# Side-chain swaps in a nanobody against an SLT domain protein

The surface covered by this nanobody was a patch of helices, with adjoining loops and a little strand, that mixed acidic, polar and aromatic side chains. It belonged to a transglycosylase SLT domain-containing protein from Acetobacteraceae. All structures and binding effects described here came from a prediction model, with no laboratory testing.

Target: MKINTYATLMAQTYGADAVAAAQAAGINPDTLAAFGQIESHFQNVGNTSSSAQGVWQVTDGTWNQYASELGLSAADRSDPVAQAKVASAIISDYASAVSRSTGAPATGTQVYGAYMFGTKAGAAIATESNASTPLSQYVSAKTLAANNMSGWTVGQYQQTVASRMGSGASEAVTS

Starting nanobody: QVQLQESGGGLVQPGGSLRLSCAASGTPIDDLGMGWYRQAPGKERELVASIGIAGRTSYAESVEGRFTISRDNVKNTLYLQMNSLKPEDTAMYYCRDERTDSWGQGTQVTVSS

This is the structural model for those sequences.
């Protein structure tokens, strides 16, 4: 069953404000919802293996890169609405980078791949027409092992990520 | 995982300059939000400079105007140009991939009169 991640976001007390944050950043709210689903299942929690925190699991370093421009500080990291503003700005930057690389509007799964593996590898995976192509053709073996993806194909990766992200996965990030 | 290795530290007199390098492998450097951090003895590690994937830079107030963060996509290397060095800049300097919390092992900078 495909998860309706927009509906799941809207069920949160911060859902309407998160949608507004996505719109203000110029991104599809379905994309922000998909990221919230895959990153934390909409739980406002920390991470035991990194500094990642909140619904969108943004590290303190990445937070600091965006926070000042948005009028936010480290104190705001616990607030899901502030988290949505930062996550939306991050998604917007990666969507622009993917679109410049591929020449087409970026989708949710493409932006997630760029976030995970870098813009060049993510763009190459996104334009790969042969689903049987080994993911190792684009991503180092060390990175694949760290993500429990050793031996995966591009098709296996695309299907798994789309399943984890739910309904926003294939939608354009920007209109 | 990106692997990061710093170099270019050393002993320098006040007012001098150094250029730190952070060689990255496993991922193109222009795809990473990166930062330089430092840790002086007995102090917590602090952010010195950062550069986002869109190229936006920011600096700690204590180094602004003196330090410049940059990257070279051909060499896959992050740089920190440090000018007008002061004794208080003495620290172990680290580069970091801000997205994944991956750290280098550090390079020592010592500014002594």

Residues were numbered sequentially along each chain, without an antibody numbering scheme. Each mutant was built from, and compared with, the incumbent, the best design so far.

## Ile53→Asn

Introduced into the starting binder, Ile53→Asn was a large setback for predicted binding. In CDR2, Ile53 had rested against the target's Asp93 and Tyr94, whereas the mutant could not be placed reliably. A polar amide was probably a poor substitute for hydrocarbon beside the tyrosine ring.

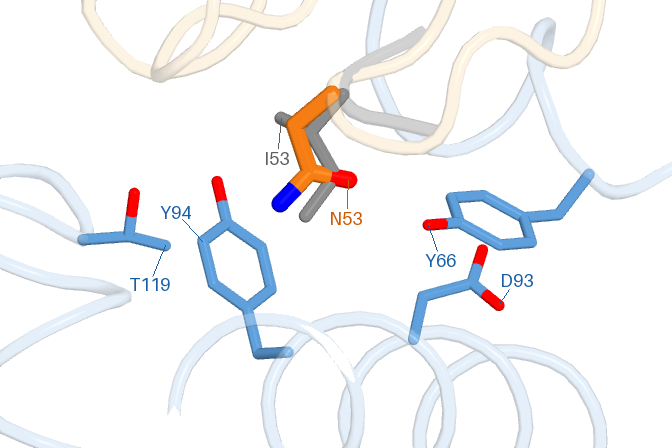
Ile53→Asn near the target's Asp93 and Tyr94, with the old side chain gray, the new one orange and target residues blue. Dashes in these pictures mark polar contacts in a single prediction; the text counts only contacts that most of the models share.

## Gly33→Leu, Glu98→Gln and Asp101→Glu

With Gly33→Leu, Glu98→Gln and Asp101→Glu, predicted affinity increased. In CDR1, Gly33 had only grazed the target's Gln65, while leucine packed against its Thr62. In CDR3, Gln98 kept the backbone hydrogen bonds to target Thr59 and Thr62, and Glu101 kept those to target Ser51.

Added packing and less negative charge near the target's Asp60 may have helped, but no swap could be credited alone. All three entered the incumbent.

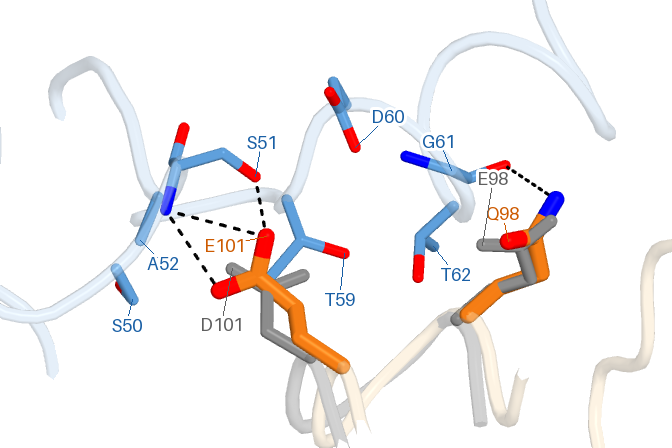
Asp101→Glu and Glu98→Gln beside target Ser51, Thr59, Asp60 and Thr62.

## Asp31→Ser

The predicted binding outcome for Asp31→Ser, relative to the incumbent, was a gain. This CDR1 aspartate had hydrogen-bonded to the target's Thr119 and Lys120. Serine still lay along Gly118 to Lys120, but bonded to Thr119 backbone to backbone. The binder's Leu33 also reached target Tyr66, suggesting that the loop had settled differently. Ser31 was carried forward.

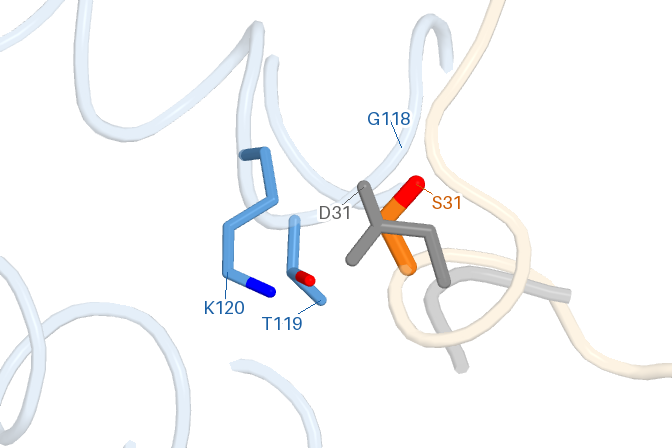
Asp31→Ser beside target Gly118, Thr119 and Lys120.

## Leu33→Tyr, Ser50→Asp and Arg96→Lys

Together, Leu33→Tyr, Ser50→Asp and Arg96→Lys produced much looser modelled binding, with no dependable pose. Leu33 had packed against target Thr62 and Tyr66, the binder's Ser50 had hydrogen-bonded to target Gln65, and Arg96 had formed a salt bridge with target Asp60. Crowding or an extra acid could have been responsible, but the effects were inseparable.

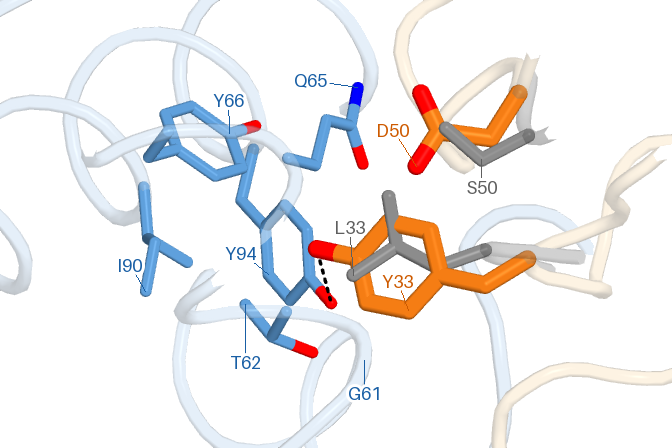
Leu33→Tyr and Ser50→Asp near target Thr62, Gln65 and Tyr66.

## Asp30→Gln, Arg56→Pro and Arg99→Glu

Next came Asp30→Gln, Arg56→Pro and Arg99→Glu. Predicted binding was greatly diminished, and the binder's placement became uncertain. Asp30 had paired with the target's Lys120, and Arg56 with its Glu69 and Asp93. Arg99 had hydrogen-bonded to the backbone of target Tyr115 and Met116. Removing these salt bridges or replacing a hydrogen-bond donor with an acid could each have been costly.

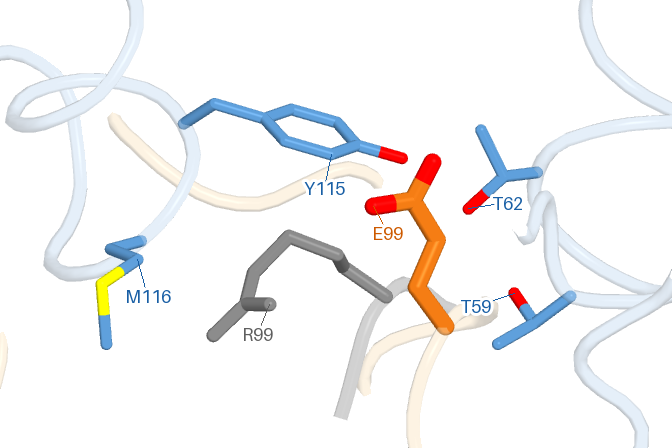
Arg99→Glu near target Tyr115 and Met116, with the mutant laid onto the earlier design's pose.

## Ser31→Asn, Leu33→Gly and Arg56→Asn

The combination of Ser31→Asn, Leu33→Gly and Arg56→Asn amounted to a steep downgrade in expected binding. No convincing complex emerged. Glycine lacked leucine's packing surface, and Asn56 lacked the charge to pair with the target's Glu69 and Asp93. Whether Asn31 disturbed the contact with target Thr119 remained unknown.

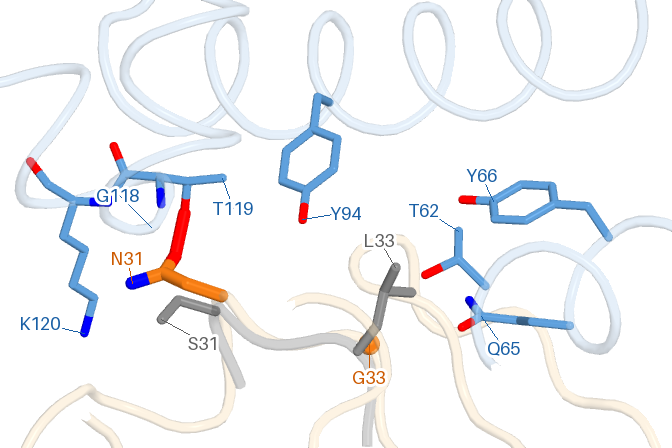
Ser31→Asn and Leu33→Gly near target Thr62, Tyr66 and Thr119.

## Glu101→Thr

Placed in the incumbent, Glu101→Thr was a major setback for predicted binding, leaving the pose unresolved. Glutamate had touched the target's Ser50, Ser51 and Thr59 and hydrogen-bonded to Ser51. Although threonine removed a like charge near target Asp60, the carboxylate's hydrogen bonding apparently mattered more.

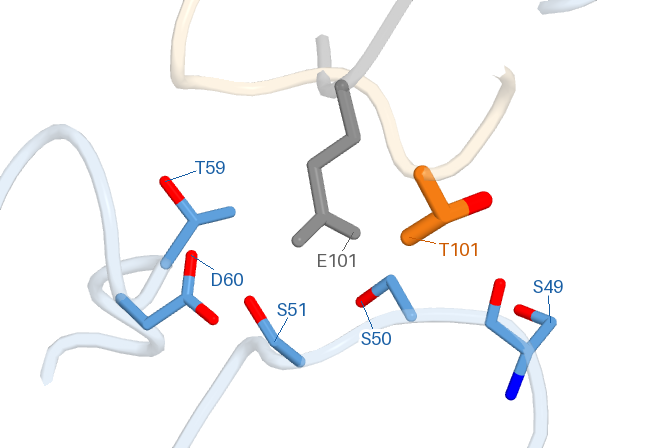
Glu101→Thr near target Ser51, Thr59 and Asp60, with the mutant laid onto the earlier design's pose.

## Thr27→Ser, Arg56→His and Arg99→Lys

After Thr27→Ser, Arg56→His and Arg99→Lys, computed affinity fell sharply and no trustworthy pose remained. Thr27, in CDR1, had merely brushed target Phe117, so the arginines were likelier causes. Histidine is shorter and mostly neutral, a weak partner for the target's acids, and lysine lacks arginine's broad hydrogen-bonding group.

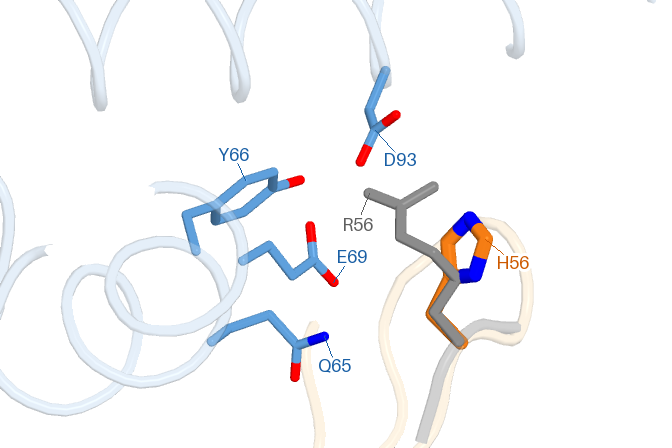
Arg56→His near target Glu69 and Asp93, with the mutant laid onto the earlier design's pose.

## Ser50→Met

Measured against the incumbent, the predicted outcome for Ser50→Met was a wash. This CDR2 position traded a hydrogen bond to target Gln65 for packing against Asn64 and Gln65, while the binder's Arg56 lost its backbone bond to Gln65. Gains and losses seemingly balanced, and serine stayed.

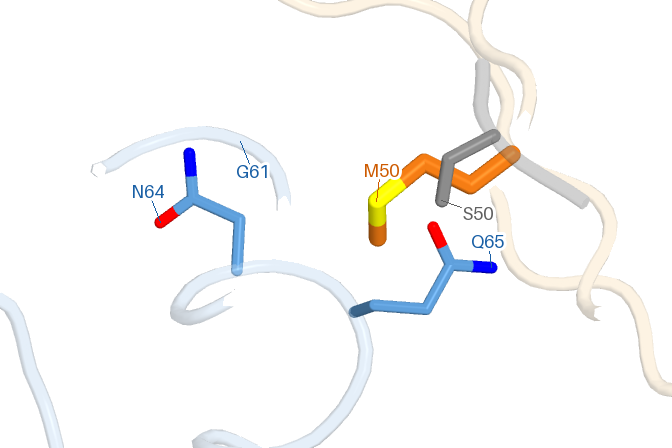
The binder's Ser50→Met beside target Asn64 and Gln65.

## Ser31→Asn, Gly52→His and Glu101→Arg

Compared with the incumbent, Ser31→Asn, Gly52→His and Glu101→Arg gave far looser predicted binding and no credible placement. Ser31 had lain against target Thr119, and Gly52 had scarcely met target Gln65. Arg101 might have complemented target Asp60, but it removed the carboxylate that bonded to Ser51. That loss echoed the threonine mutant, though the other swaps may have contributed.

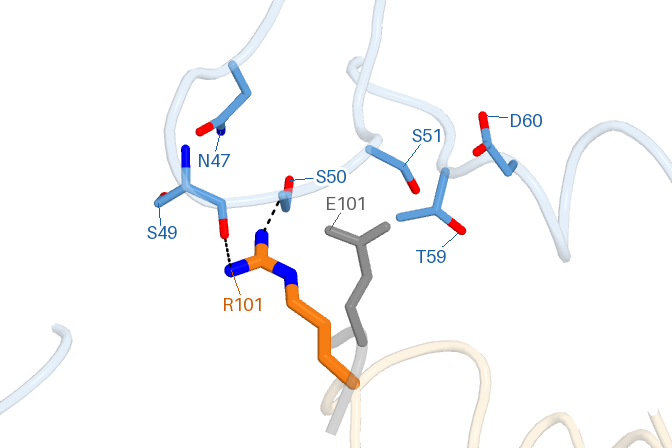
Glu101→Arg near target Ser51, Thr59 and Asp60.

## Leu32→Gly

Leu32→Gly was examined alone, and modelled binding was severely reduced. Both residues made only glancing contact, leucine with target Gly118 and glycine with target Tyr94. However, the binder's neighboring Ser31 lost its packing on Gly118 and its backbone bond to Thr119. Leucine probably supported the shape of CDR1, which flexible glycine could not maintain.

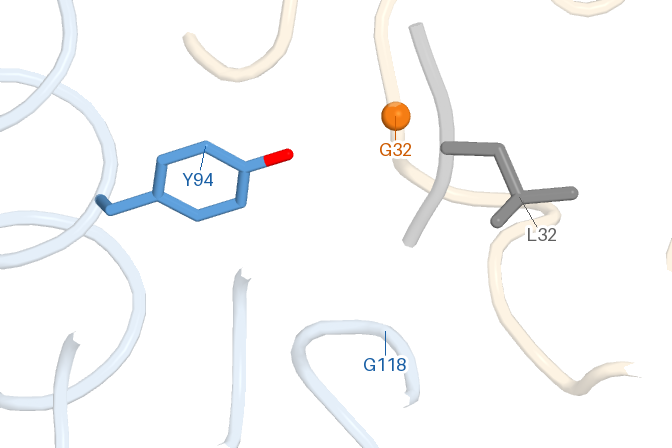
Leu32→Gly near target Tyr94 and Gly118.

## Ser31→Asp, Met34→Ile and Gly52→Phe

As a set, Ser31→Asp, Met34→Ile and Gly52→Phe were an upgrade to predicted binding. Asp31 regained its hydrogen bonds to target Thr119 and Lys120. Ile34 just reached target Gln65, where methionine had made no lasting contact. Phe52 spread across the target's Gln65, Tyr66 and Glu69, a surface that glycine had hardly used.

The ring was a plausible contributor, especially as serine had earlier beaten aspartate at position 31, but its effect was not isolated here. All three were retained.

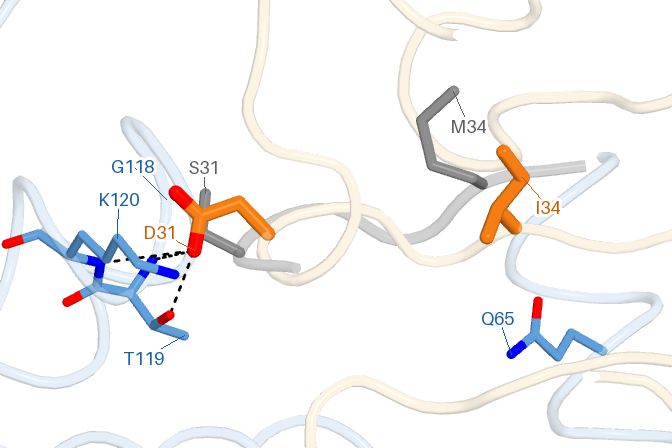
Ser31→Asp and Met34→Ile near target Gln65, Gly118, Thr119 and Lys120.

## Glu101→Asp

Introduced into this new incumbent, Glu101→Asp improved predicted binding. The shorter acid kept a hydrogen bond to target Ser51 and exchanged the bond to that residue's backbone for one to the backbone of Gly61. Yet it sat near target Asp60, and the binder's Arg96 lost its salt bridge there, so the contacts did not fully explain the gain. Asp101 was kept.

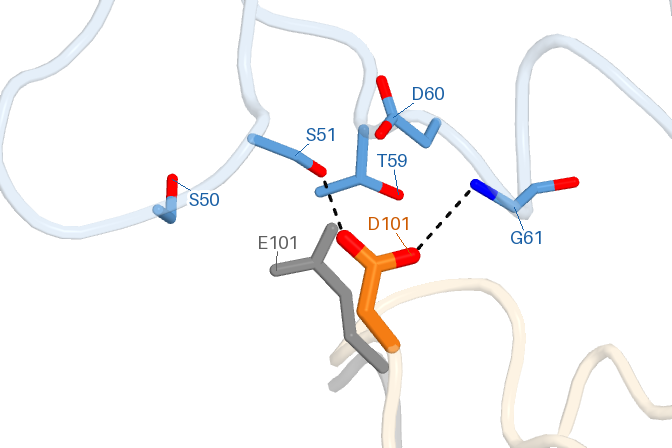
Glu101→Asp beside target Ser51, Asp60 and Gly61.

## Phe52→Val

With Phe52→Val, expected affinity dropped steeply. Valine still touched target Gln65 and Tyr66 but no longer reached Glu69. In CDR3, Gln98 and Asp101 lost bonds to the backbone of target Thr62 and Gly61, respectively, even as Arg96 recovered its salt bridge. Less coverage of the helix may have shifted the whole binder.

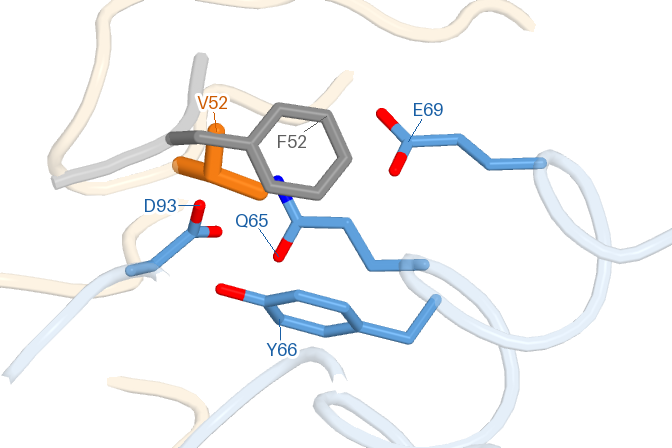
Phe52→Val beside target Gln65, Tyr66 and Glu69.

## Phe52→Ile

The computed binding outcome for Phe52→Ile was a heavy loss, with no reliable pose. Isoleucine and valine are both hydrophobic, but they branch near the backbone. They probably fitted the target's Gln65, Tyr66 and Glu69 less well than a flat ring. Phenylalanine stayed.

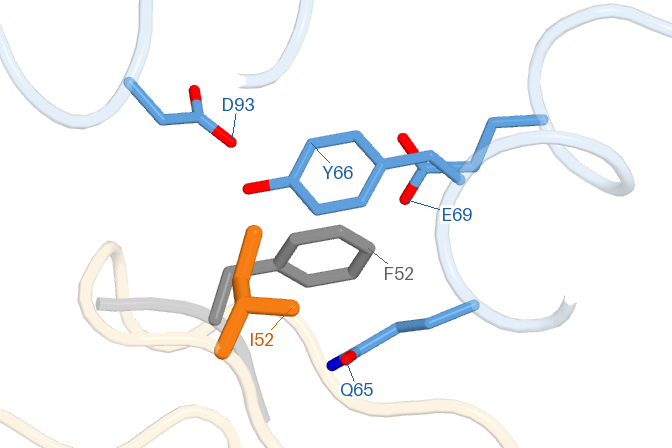
Phe52→Ile near target Gln65, Tyr66 and Glu69.

## What this target wanted from a binder

The best design was the incumbent established by Glu101→Asp. It had a confidently modelled interface and far better predicted binding than the start, from which it differed by Gly33→Leu, Met34→Ile, Gly52→Phe and Glu98→Gln.

Final nanobody: QVQLQESGGGLVQPGGSLRLSCAASGTPIDDLLIGWYRQAPGKERELVASIFIAGRTSYAESVEGRFTISRDNVKNTLYLQMNSLKPEDTAMYYCRDQRTDSWGQGTQVTVSS

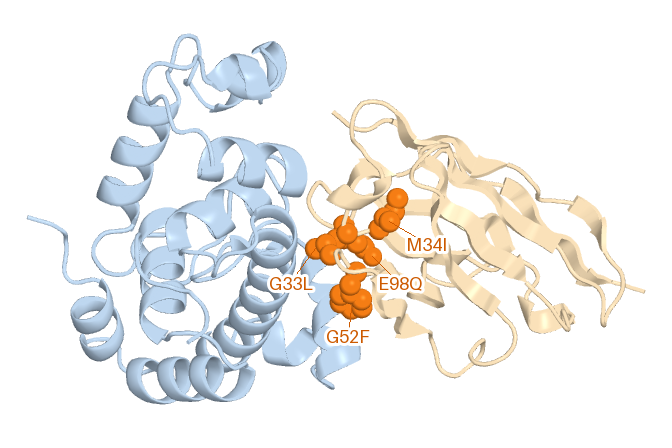
The final complex, with the target pale blue, the binder pale orange and side chains that differ from the start as orange spheres.

The predictions favored hydrophobic coverage of the target's helices: aromatic Phe52 and neighboring Leu33 against Gln65 and Tyr66, and Ile53 against Tyr94. They also favored an acid at binder position 101, ultimately aspartate, bonding to target Ser51. Gln98 gripped target Thr59 and Thr62 through its backbone. Arg56 paired with target Glu69 and Asp93, and Arg99 bonded to the backbone of target Tyr115, although neither arginine was tested alone.

Binder position 31 accommodated serine or aspartate, and position 50 serine or methionine. The swaps that the predictions most clearly argued against were asparagine at 53, threonine at 101, valine or isoleucine at 52, and glycine at 32, where leucine appeared to matter despite hardly contacting the target.